A binder at this site on the type II toxin-antitoxin system HicA family toxin faced a mixed chemical problem. The helices presented methionine and tyrosine beside acidic glutamates, while the neighbouring loops were rich in lysine and arginine, so nonpolar surface had to be covered in close company with charges of both signs.

Target sequence: MPKLPRANALKHIAAFNRAGLVENHIEGSHHILVKSGSQIHLSIPVHSGKDLGIGLLRRLIEKAGMTHEEYCMYFSKKR

Starting nanobody (VHH): QLQLVESGGGLVQPGGSLRLSCAASGFTFSSYDMAWVRQPHGKGLEYIATIFLSDGGTWYSDSVKGRFTISRDNAKNTLYLQMNSLKPEDTAMYYCARLRYSGDRISVDYKGQGTQVTVSS

Computed backbone of the complex, before any changes:
């Protein structure tokens, strides 16, 4: 299992966007991402100056149905 | 027909280096993200390095990061893997792989027959 990248929430949101999840709306500090044709909803807290917690990130990746390797590839992919 | 042909494997001592090559034919090589995957004997496939279109971004697994370098030459339809500081754990069959994206999944739609790398005293 690859080590998950430590980064702020916006970088992780960009990785989820590359995997086909798009922002549905924002609730408070949480960005709600959805995938077309799916019941999947990810709630991602965005706090300036803080990295997203690795435990939460792991759960988000699993909820999205991706492997850790797939996620890390999307995180590294520029488009 | 579509072919991916790996070469450059062999027997090497720990700490040694090898350079793998993959000759691609039968498709527009420059239009695909490519990867090296490996399979240690009796185990599953493991993605080890990926090279993406557009700007040539890369990804490496933690097990090879800093030791292996993936590259491509689109004019020669060739993918490369430079492997330095080889360890016994790197012993595996190494495959050149063409990636396909289906929804949010990343998968291998073609791989070659592989080239064996054996790192042993």
């Amino acid at each position: 299992m690859p080590k998950l990248p430590r980064a702020n929430a916006l970088k992780h949101i960009a990785a989820f966007n590359r995997a086909g999840l798009v922002e549905n709306h924002i609730e408070g500090s949480h960005h709600i991402l959805v995938k077309s044709g799916s019941q999947i909803h990810l709630s991602i807290p965005v706090h300036s100056g803080k990295d997203l917690g690795i435990g939460l990130l792991r759960r988000l990746i699993e909820k999205a149905g991706m492997t850790h390797e797939e996620y890390c590839m999307y995180f590294s992919k520029k488009r | 027909q579509l072919q991916l042909v790996e070469s450059g494997g062999g027997l090497v001592q720990p700490g040694g280096s090898l350079r793998l090559s993959c000759a691609a034919s039968g498709f527009t090589f420059s239009s695909y993200d490519m990867a090296w995957v490996r399979q240690p004997h009796g185990k599953g496939l493991e993605y080890i390095a990926t090279i993406f279109l557009s700007d040539g971004g890369t990804w490496y697994s933690d097990s090879v990061k800093g030791r292996f370098t993936i590259s491509r030459d689109n004019a020669k339809n060739t993918l490369y893997l430079q492997m330095n500081s080889l360890k016994p754990e790197d012993t595996a069959m190494y495959y050149c792989a063409r990636l396909r994206y289906s929804g949010d999944r990343i998968s291998v739609d073609y791989k070659g027959q592989g080239t064996q790398v054996t790192v042993s005293s």

All structures and outcomes here were computed from models of the interface, and none was measured. Residues are numbered sequentially along each chain, without an antibody numbering scheme. Each round mutated the current lead, initially the starting nanobody.

## Round 1: p.Tyr101Met

The binder's Tyr101, which lay against target Tyr74, became methionine. With p.Tyr101Met, this binder was predicted to hold the target far more loosely, and the starting design remained the lead. No reliable pose emerged. In this sequence background, the contact between the two aromatic rings may have been needed to steady the binder's loop.

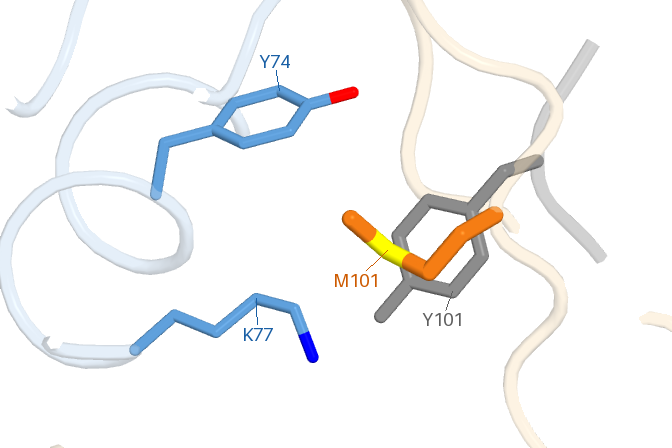
Binder mutation p.Tyr101Met, with the old side chain in gray, the new one in orange, and target Tyr74 and Lys77 in blue. These views use one predicted model apiece and draw its polar contacts as dashes; a bond that most other predictions lack is treated as absent in the text.

## Round 2: p.Asp33Ser

Serine replaced binder Asp33, which formed a salt bridge with target Lys77. With p.Asp33Ser in place, predicted binding fell steeply, and the mutation was dropped. The variant could not be placed with confidence, probably because a short, neutral hydroxyl could not replace the carboxylate as a partner for lysine.

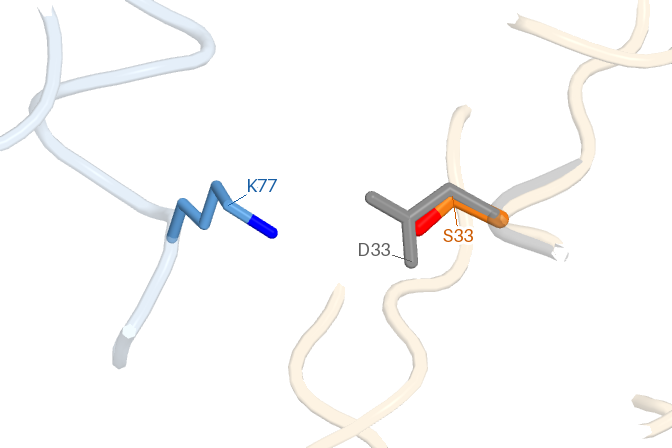
The p.Asp33Ser variant laid onto the earlier pose, beside target Lys77.

## Round 3: p.Thr58Tyr

Binder Thr58, which only grazed target Ser76, became tyrosine. Against the current lead, the predicted advantage went to p.Thr58Tyr, which was carried forward. Tyr58 also made little contact with Ser76, but binder Gly56 gained a backbone-to-backbone hydrogen bond with target Lys78. The benefit therefore seemed indirect, perhaps arising from a shift in the adjoining binder loop.

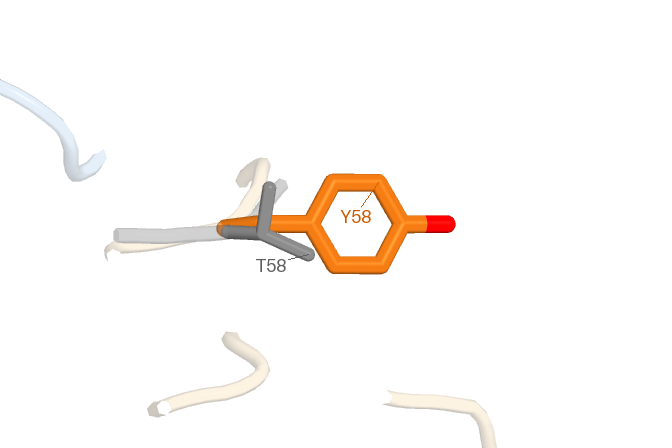
Close-up of p.Thr58Tyr, with no target residue near enough to be drawn.

## Round 4: p.Tyr58Arg

The binder's new Tyr58, at the fringe of target Ser76, was changed to arginine. With p.Tyr58Arg, the modelled binder appeared to bind less tightly, so tyrosine stayed. Arg58 still only brushed Ser76. Binder Ser54 settled against target Arg79, but the bond from binder Gly56 to target Lys78 disappeared, supporting the idea that position 58 acted through the nearby backbone.

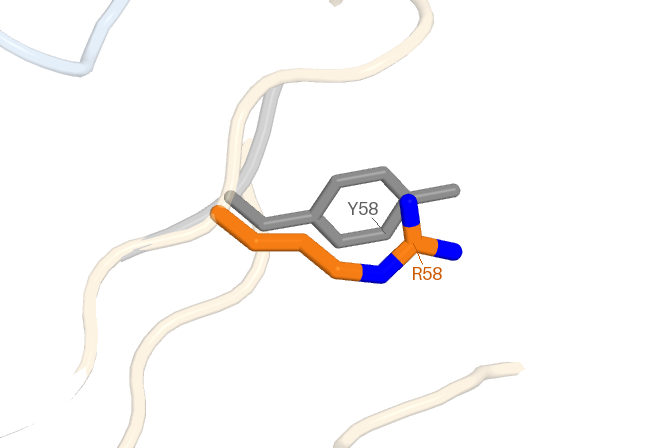
Close-up of p.Tyr58Arg, with no target residue within drawing distance.

## Round 5: p.Gly57Asn

Asparagine replaced binder Gly57, which lightly touched target Ser76 and Lys78. The prediction for p.Gly57Asn, in short, was much worse binding, and the lead was unchanged. The model found no dependable arrangement of the complex. Glycine fits tight spaces and unusual backbone angles, and either property could have mattered here.

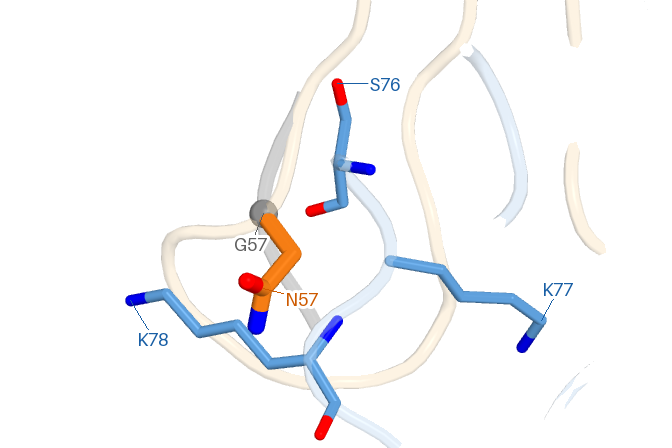
The p.Gly57Asn variant laid onto the earlier pose, with target Ser76, Lys77 and Lys78.

## Round 6: p.Gly57Ser

The same binder glycine, skimming target Ser76 and Lys78, was changed to serine. In a word, the computed verdict on p.Gly57Ser was worse, and by a wide margin, so Gly57 stayed. The pose was again uncertain. That even a small side chain fared so poorly suggested a need for glycine itself.

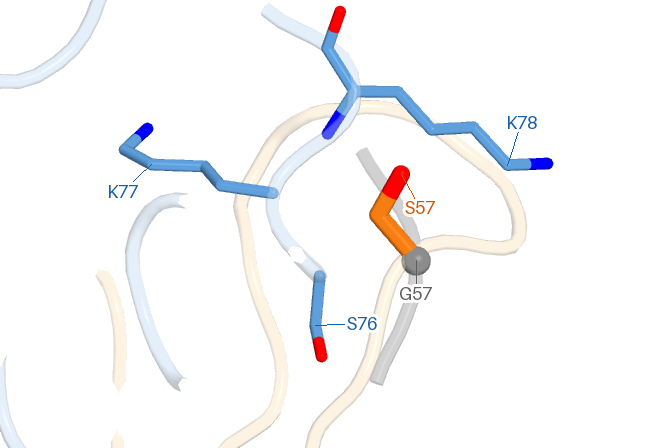
The p.Gly57Ser variant superimposed on the earlier pose, with target Ser76, Lys77 and Lys78.

## Round 7: p.Asp104Gly

Binder Asp104 rested against target Ala19 and Met66 and formed a salt bridge with target Lys35. With p.Asp104Gly, the binder was predicted to hold the target more tightly, and it became the current lead. Gly104 only grazed target Ala19, Met66, Glu70 and Tyr74, while the backbone of binder Gly103 gained a hydrogen bond to Lys35. Keeping a carboxylate beside nonpolar residues and near Glu70 may have cost more than the salt bridge returned.

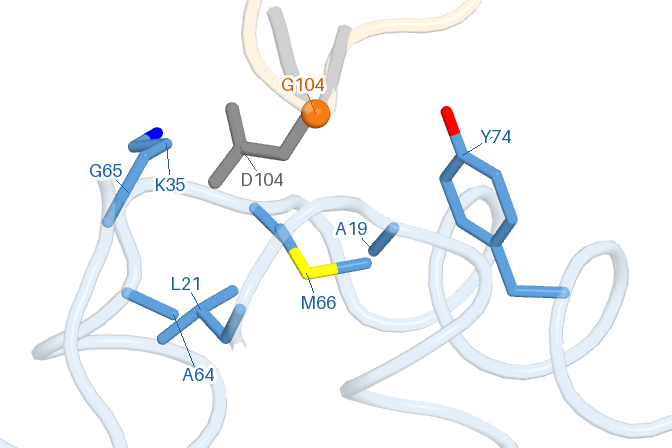
Close-up of p.Asp104Gly among target residues including Ala19, Lys35, Met66 and Tyr74.

## Round 8: p.Arg105Pro

Proline replaced binder Arg105, which lay along target Glu70 and formed a salt bridge with it. With p.Arg105Pro in place, computed binding dropped sharply, and the lead stood. No trustworthy pose was obtained. Proline removed the positive charge and restricted the backbone, and either could have unsettled the loop.

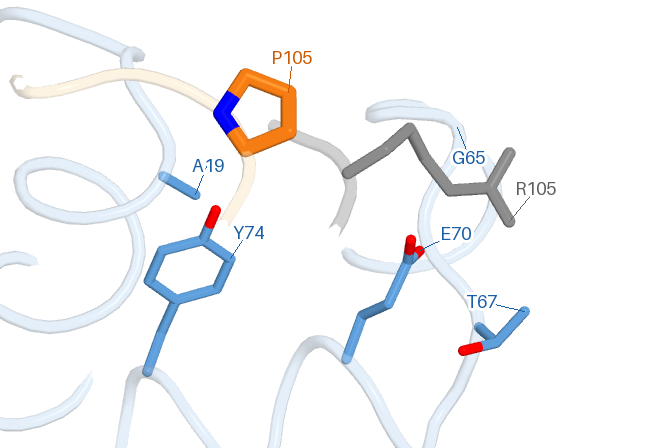
Close-up of p.Arg105Pro with target Ala19, Gly65, Thr67, Glu70 and Tyr74.

## Round 9: p.Trp59Gln

Binder Trp59, which covered target Glu69, Cys72, Met73 and Ser76, became glutamine. Between p.Trp59Gln and the current lead, the predicted advantage lay heavily with the lead. The variant's position on the target was unresolved. A narrow, polar glutamine probably could not cover this stretch of helix as the broad indole ring had.

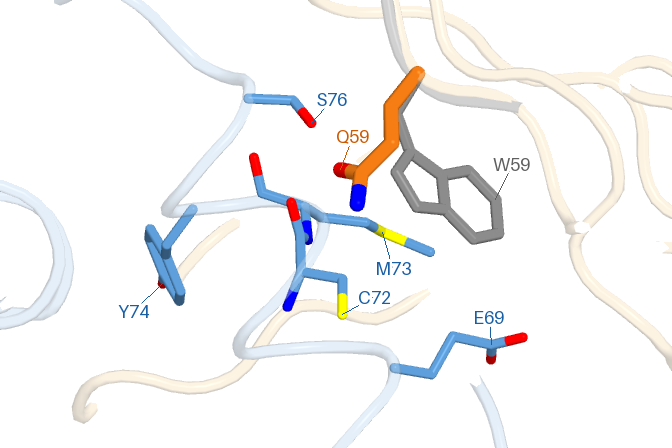
The p.Trp59Gln variant laid onto the earlier pose, with target Glu69, Cys72, Met73, Tyr74 and Ser76.

## Round 10: p.Arg105Lys

Lysine was put in place of binder Arg105, the packing and salt-bridge partner of target Glu70. With p.Arg105Lys, the modelled binder appeared to bind far less tightly, and arginine was retained. Lys105 kept the salt bridge but no longer lay against Glu70. Charge alone thus seemed insufficient, and arginine's flat guanidinium group, with its several hydrogen-bond donors, may have made the difference.

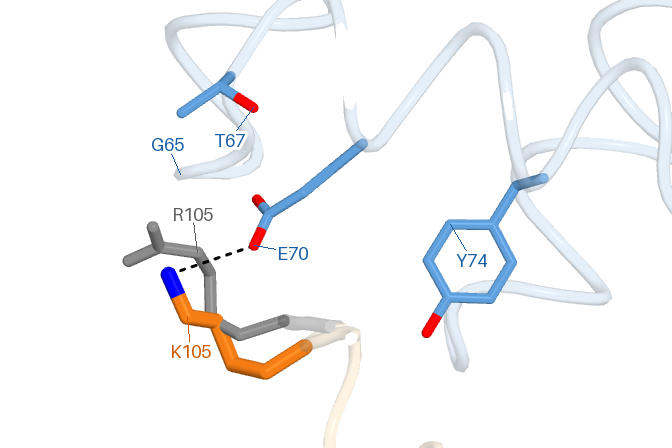
Close-up of p.Arg105Lys with target Gly65, Thr67, Glu70 and Tyr74.

## Round 11: p.Gly104Asn

Binder Gly104, in faint contact with target Ala19, Met66, Glu70 and Tyr74, became asparagine. The short version for p.Gly104Asn was little or no predicted change, and the lead kept glycine. Asn104 nestled against Ala19 and Met66 and hydrogen-bonded to the backbone of target Ala64, while binder Gly103 lost its bond to target Lys35. These changes plausibly cancelled out. Since asparagine resembles aspartate in size, the earlier drawback at this position was probably charge.

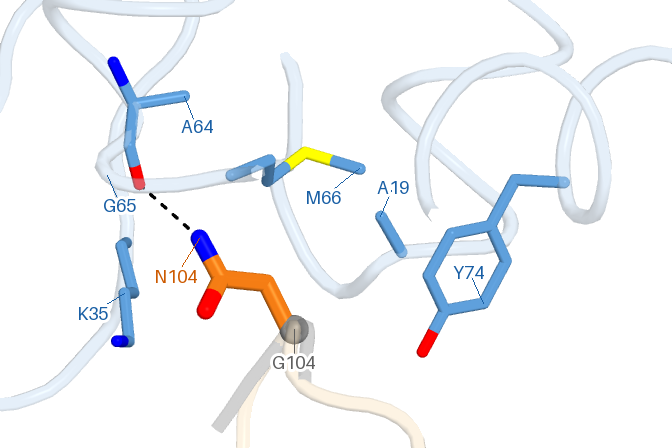
Close-up of p.Gly104Asn among target residues including Ala19, Lys35, Ala64 and Met66.

## Round 12: p.Gly103Lys

Lysine replaced binder Gly103, whose backbone hydrogen-bonded to target Lys35. Summed up in a word, predicted binding with p.Gly103Lys was worse, and the mutation was set aside. The backbone bond survived, so the contacts did not explain the loss. Repulsion between the two lysines or reduced loop flexibility may have contributed.

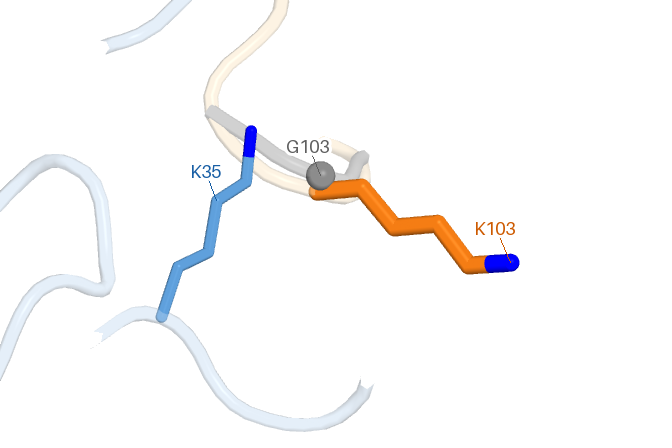
Close-up of p.Gly103Lys beside target Lys35.

## Round 13: p.Arg105Tyr

Binder Arg105, paired by charge and packing with target Glu70, was changed to tyrosine. The p.Arg105Tyr binder was expected to hold the target much more loosely, leaving the lead as it was. It had no convincing pose. A flat but neutral side chain apparently could not stand in for arginine beside this glutamate.

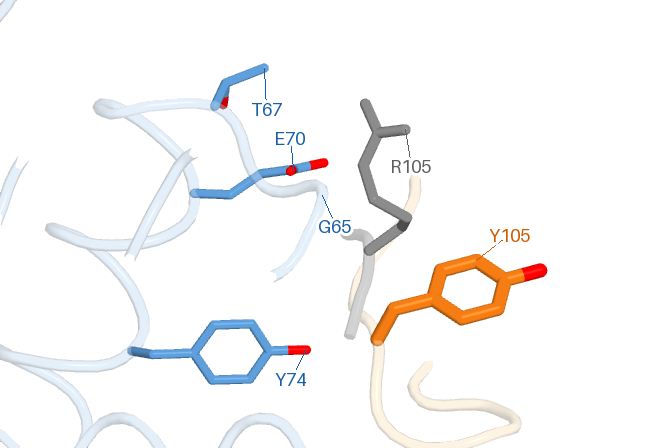
The p.Arg105Tyr variant laid onto the earlier pose, with target Gly65, Thr67, Glu70 and Tyr74.

## Round 14: p.Phe52Leu

Binder Phe52, seated against target Met73, Ser76 and Lys77, became leucine. With p.Phe52Leu in place, predicted binding fell a long way, so phenylalanine stayed. The complex could not be modelled confidently. Leucine is also hydrophobic, which suggested that the ring's reach and flat face were what suited this surface.

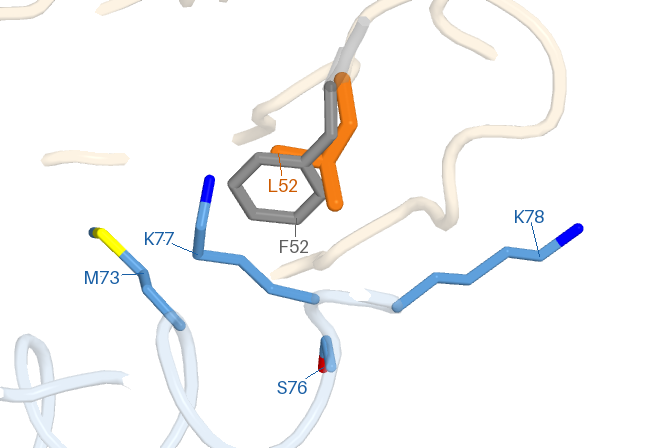
Close-up of p.Phe52Leu with target Met73, Ser76, Lys77 and Lys78.

## Round 15: p.Ser54Asp

Aspartate replaced binder Ser54, which in the current lead scarcely reached target Arg79. The computed comparison of p.Ser54Asp with the lead was roughly a tie, and serine was kept. Asp54 remained in marginal contact and formed no salt bridge. An opposite charge near the target's possibly mobile chain end seemed to offer little.

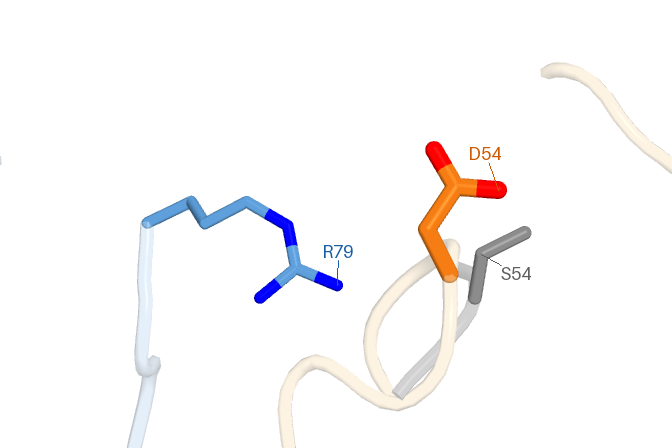
Close-up of p.Ser54Asp beside target Arg79.

## Round 16: p.Tyr101Met

Binder Tyr101, now lying against both Tyr74 and Lys77 of the target, was again changed to methionine. With p.Tyr101Met, the modelled binder appeared to bind more tightly, and the mutation was kept. Met101 fitted against target Met73, Tyr74 and Lys77. The backbones of binder Ser102 and Gly104 gained hydrogen bonds to Tyr74, and Gly104 also bonded to the backbone of target Ala19. Binder Arg105 lost its packing against target Glu70 but retained the salt bridge.

The same mutation had fared far worse in round 1, before Tyr58 and Gly104 entered the binder. Nearby Gly104 may have let the loop settle around a flexible methionine, although no variant separated its role from that of Tyr58.

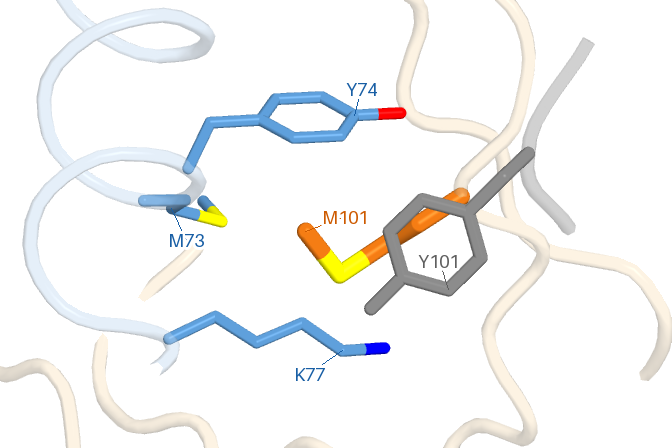
Close-up of p.Tyr101Met with target Met73, Tyr74 and Lys77.

## The resulting design

The best design overall was p.Thr58Tyr + p.Tyr101Met + p.Asp104Gly. Its interface was modelled with confidence, and its predicted binding was far better than that of the start.

Final sequence: QLQLVESGGGLVQPGGSLRLSCAASGFTFSSYDMAWVRQPHGKGLEYIATIFLSDGGYWYSDSVKGRFTISRDNAKNTLYLQMNSLKPEDTAMYYCARLRMSGGRISVDYKGQGTQVTVSS

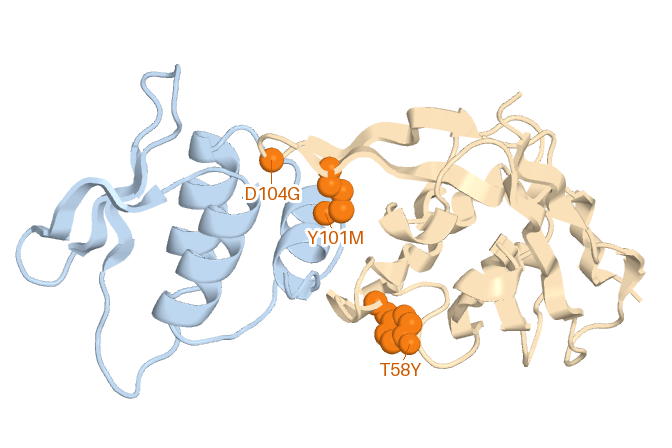
The whole final complex, with the target in pale blue, the binder in pale orange, and side chains that differ from the start as orange spheres.

The predictions favored a binder that covered the target helix around Met73 and Tyr74 with large nonpolar side chains. Binder Phe52 and Trp59 each lost heavily when made nonaromatic, while Tyr47 and Ile106 shared that surface but were not varied. Two charge pairs flanked it: binder Asp33 with target Lys77, and binder Arg105 with target Glu70. That arginine also bonded to the backbone of target Gly65 in the final model, and even lysine had been a poor substitute.

In and beside the binder's loops, the predictions favored residues that seemed to help the backbone reach the target: glycine at 57 and 103, tyrosine at 58, and neutral glycine or asparagine at 104. Methionine at 101 was favored only in the background carrying Tyr58 and Gly104. They disfavored adding a side chain at 57, arginine at 58, lysine at 103, aspartate at 104, and giving up either Asp33 or Arg105.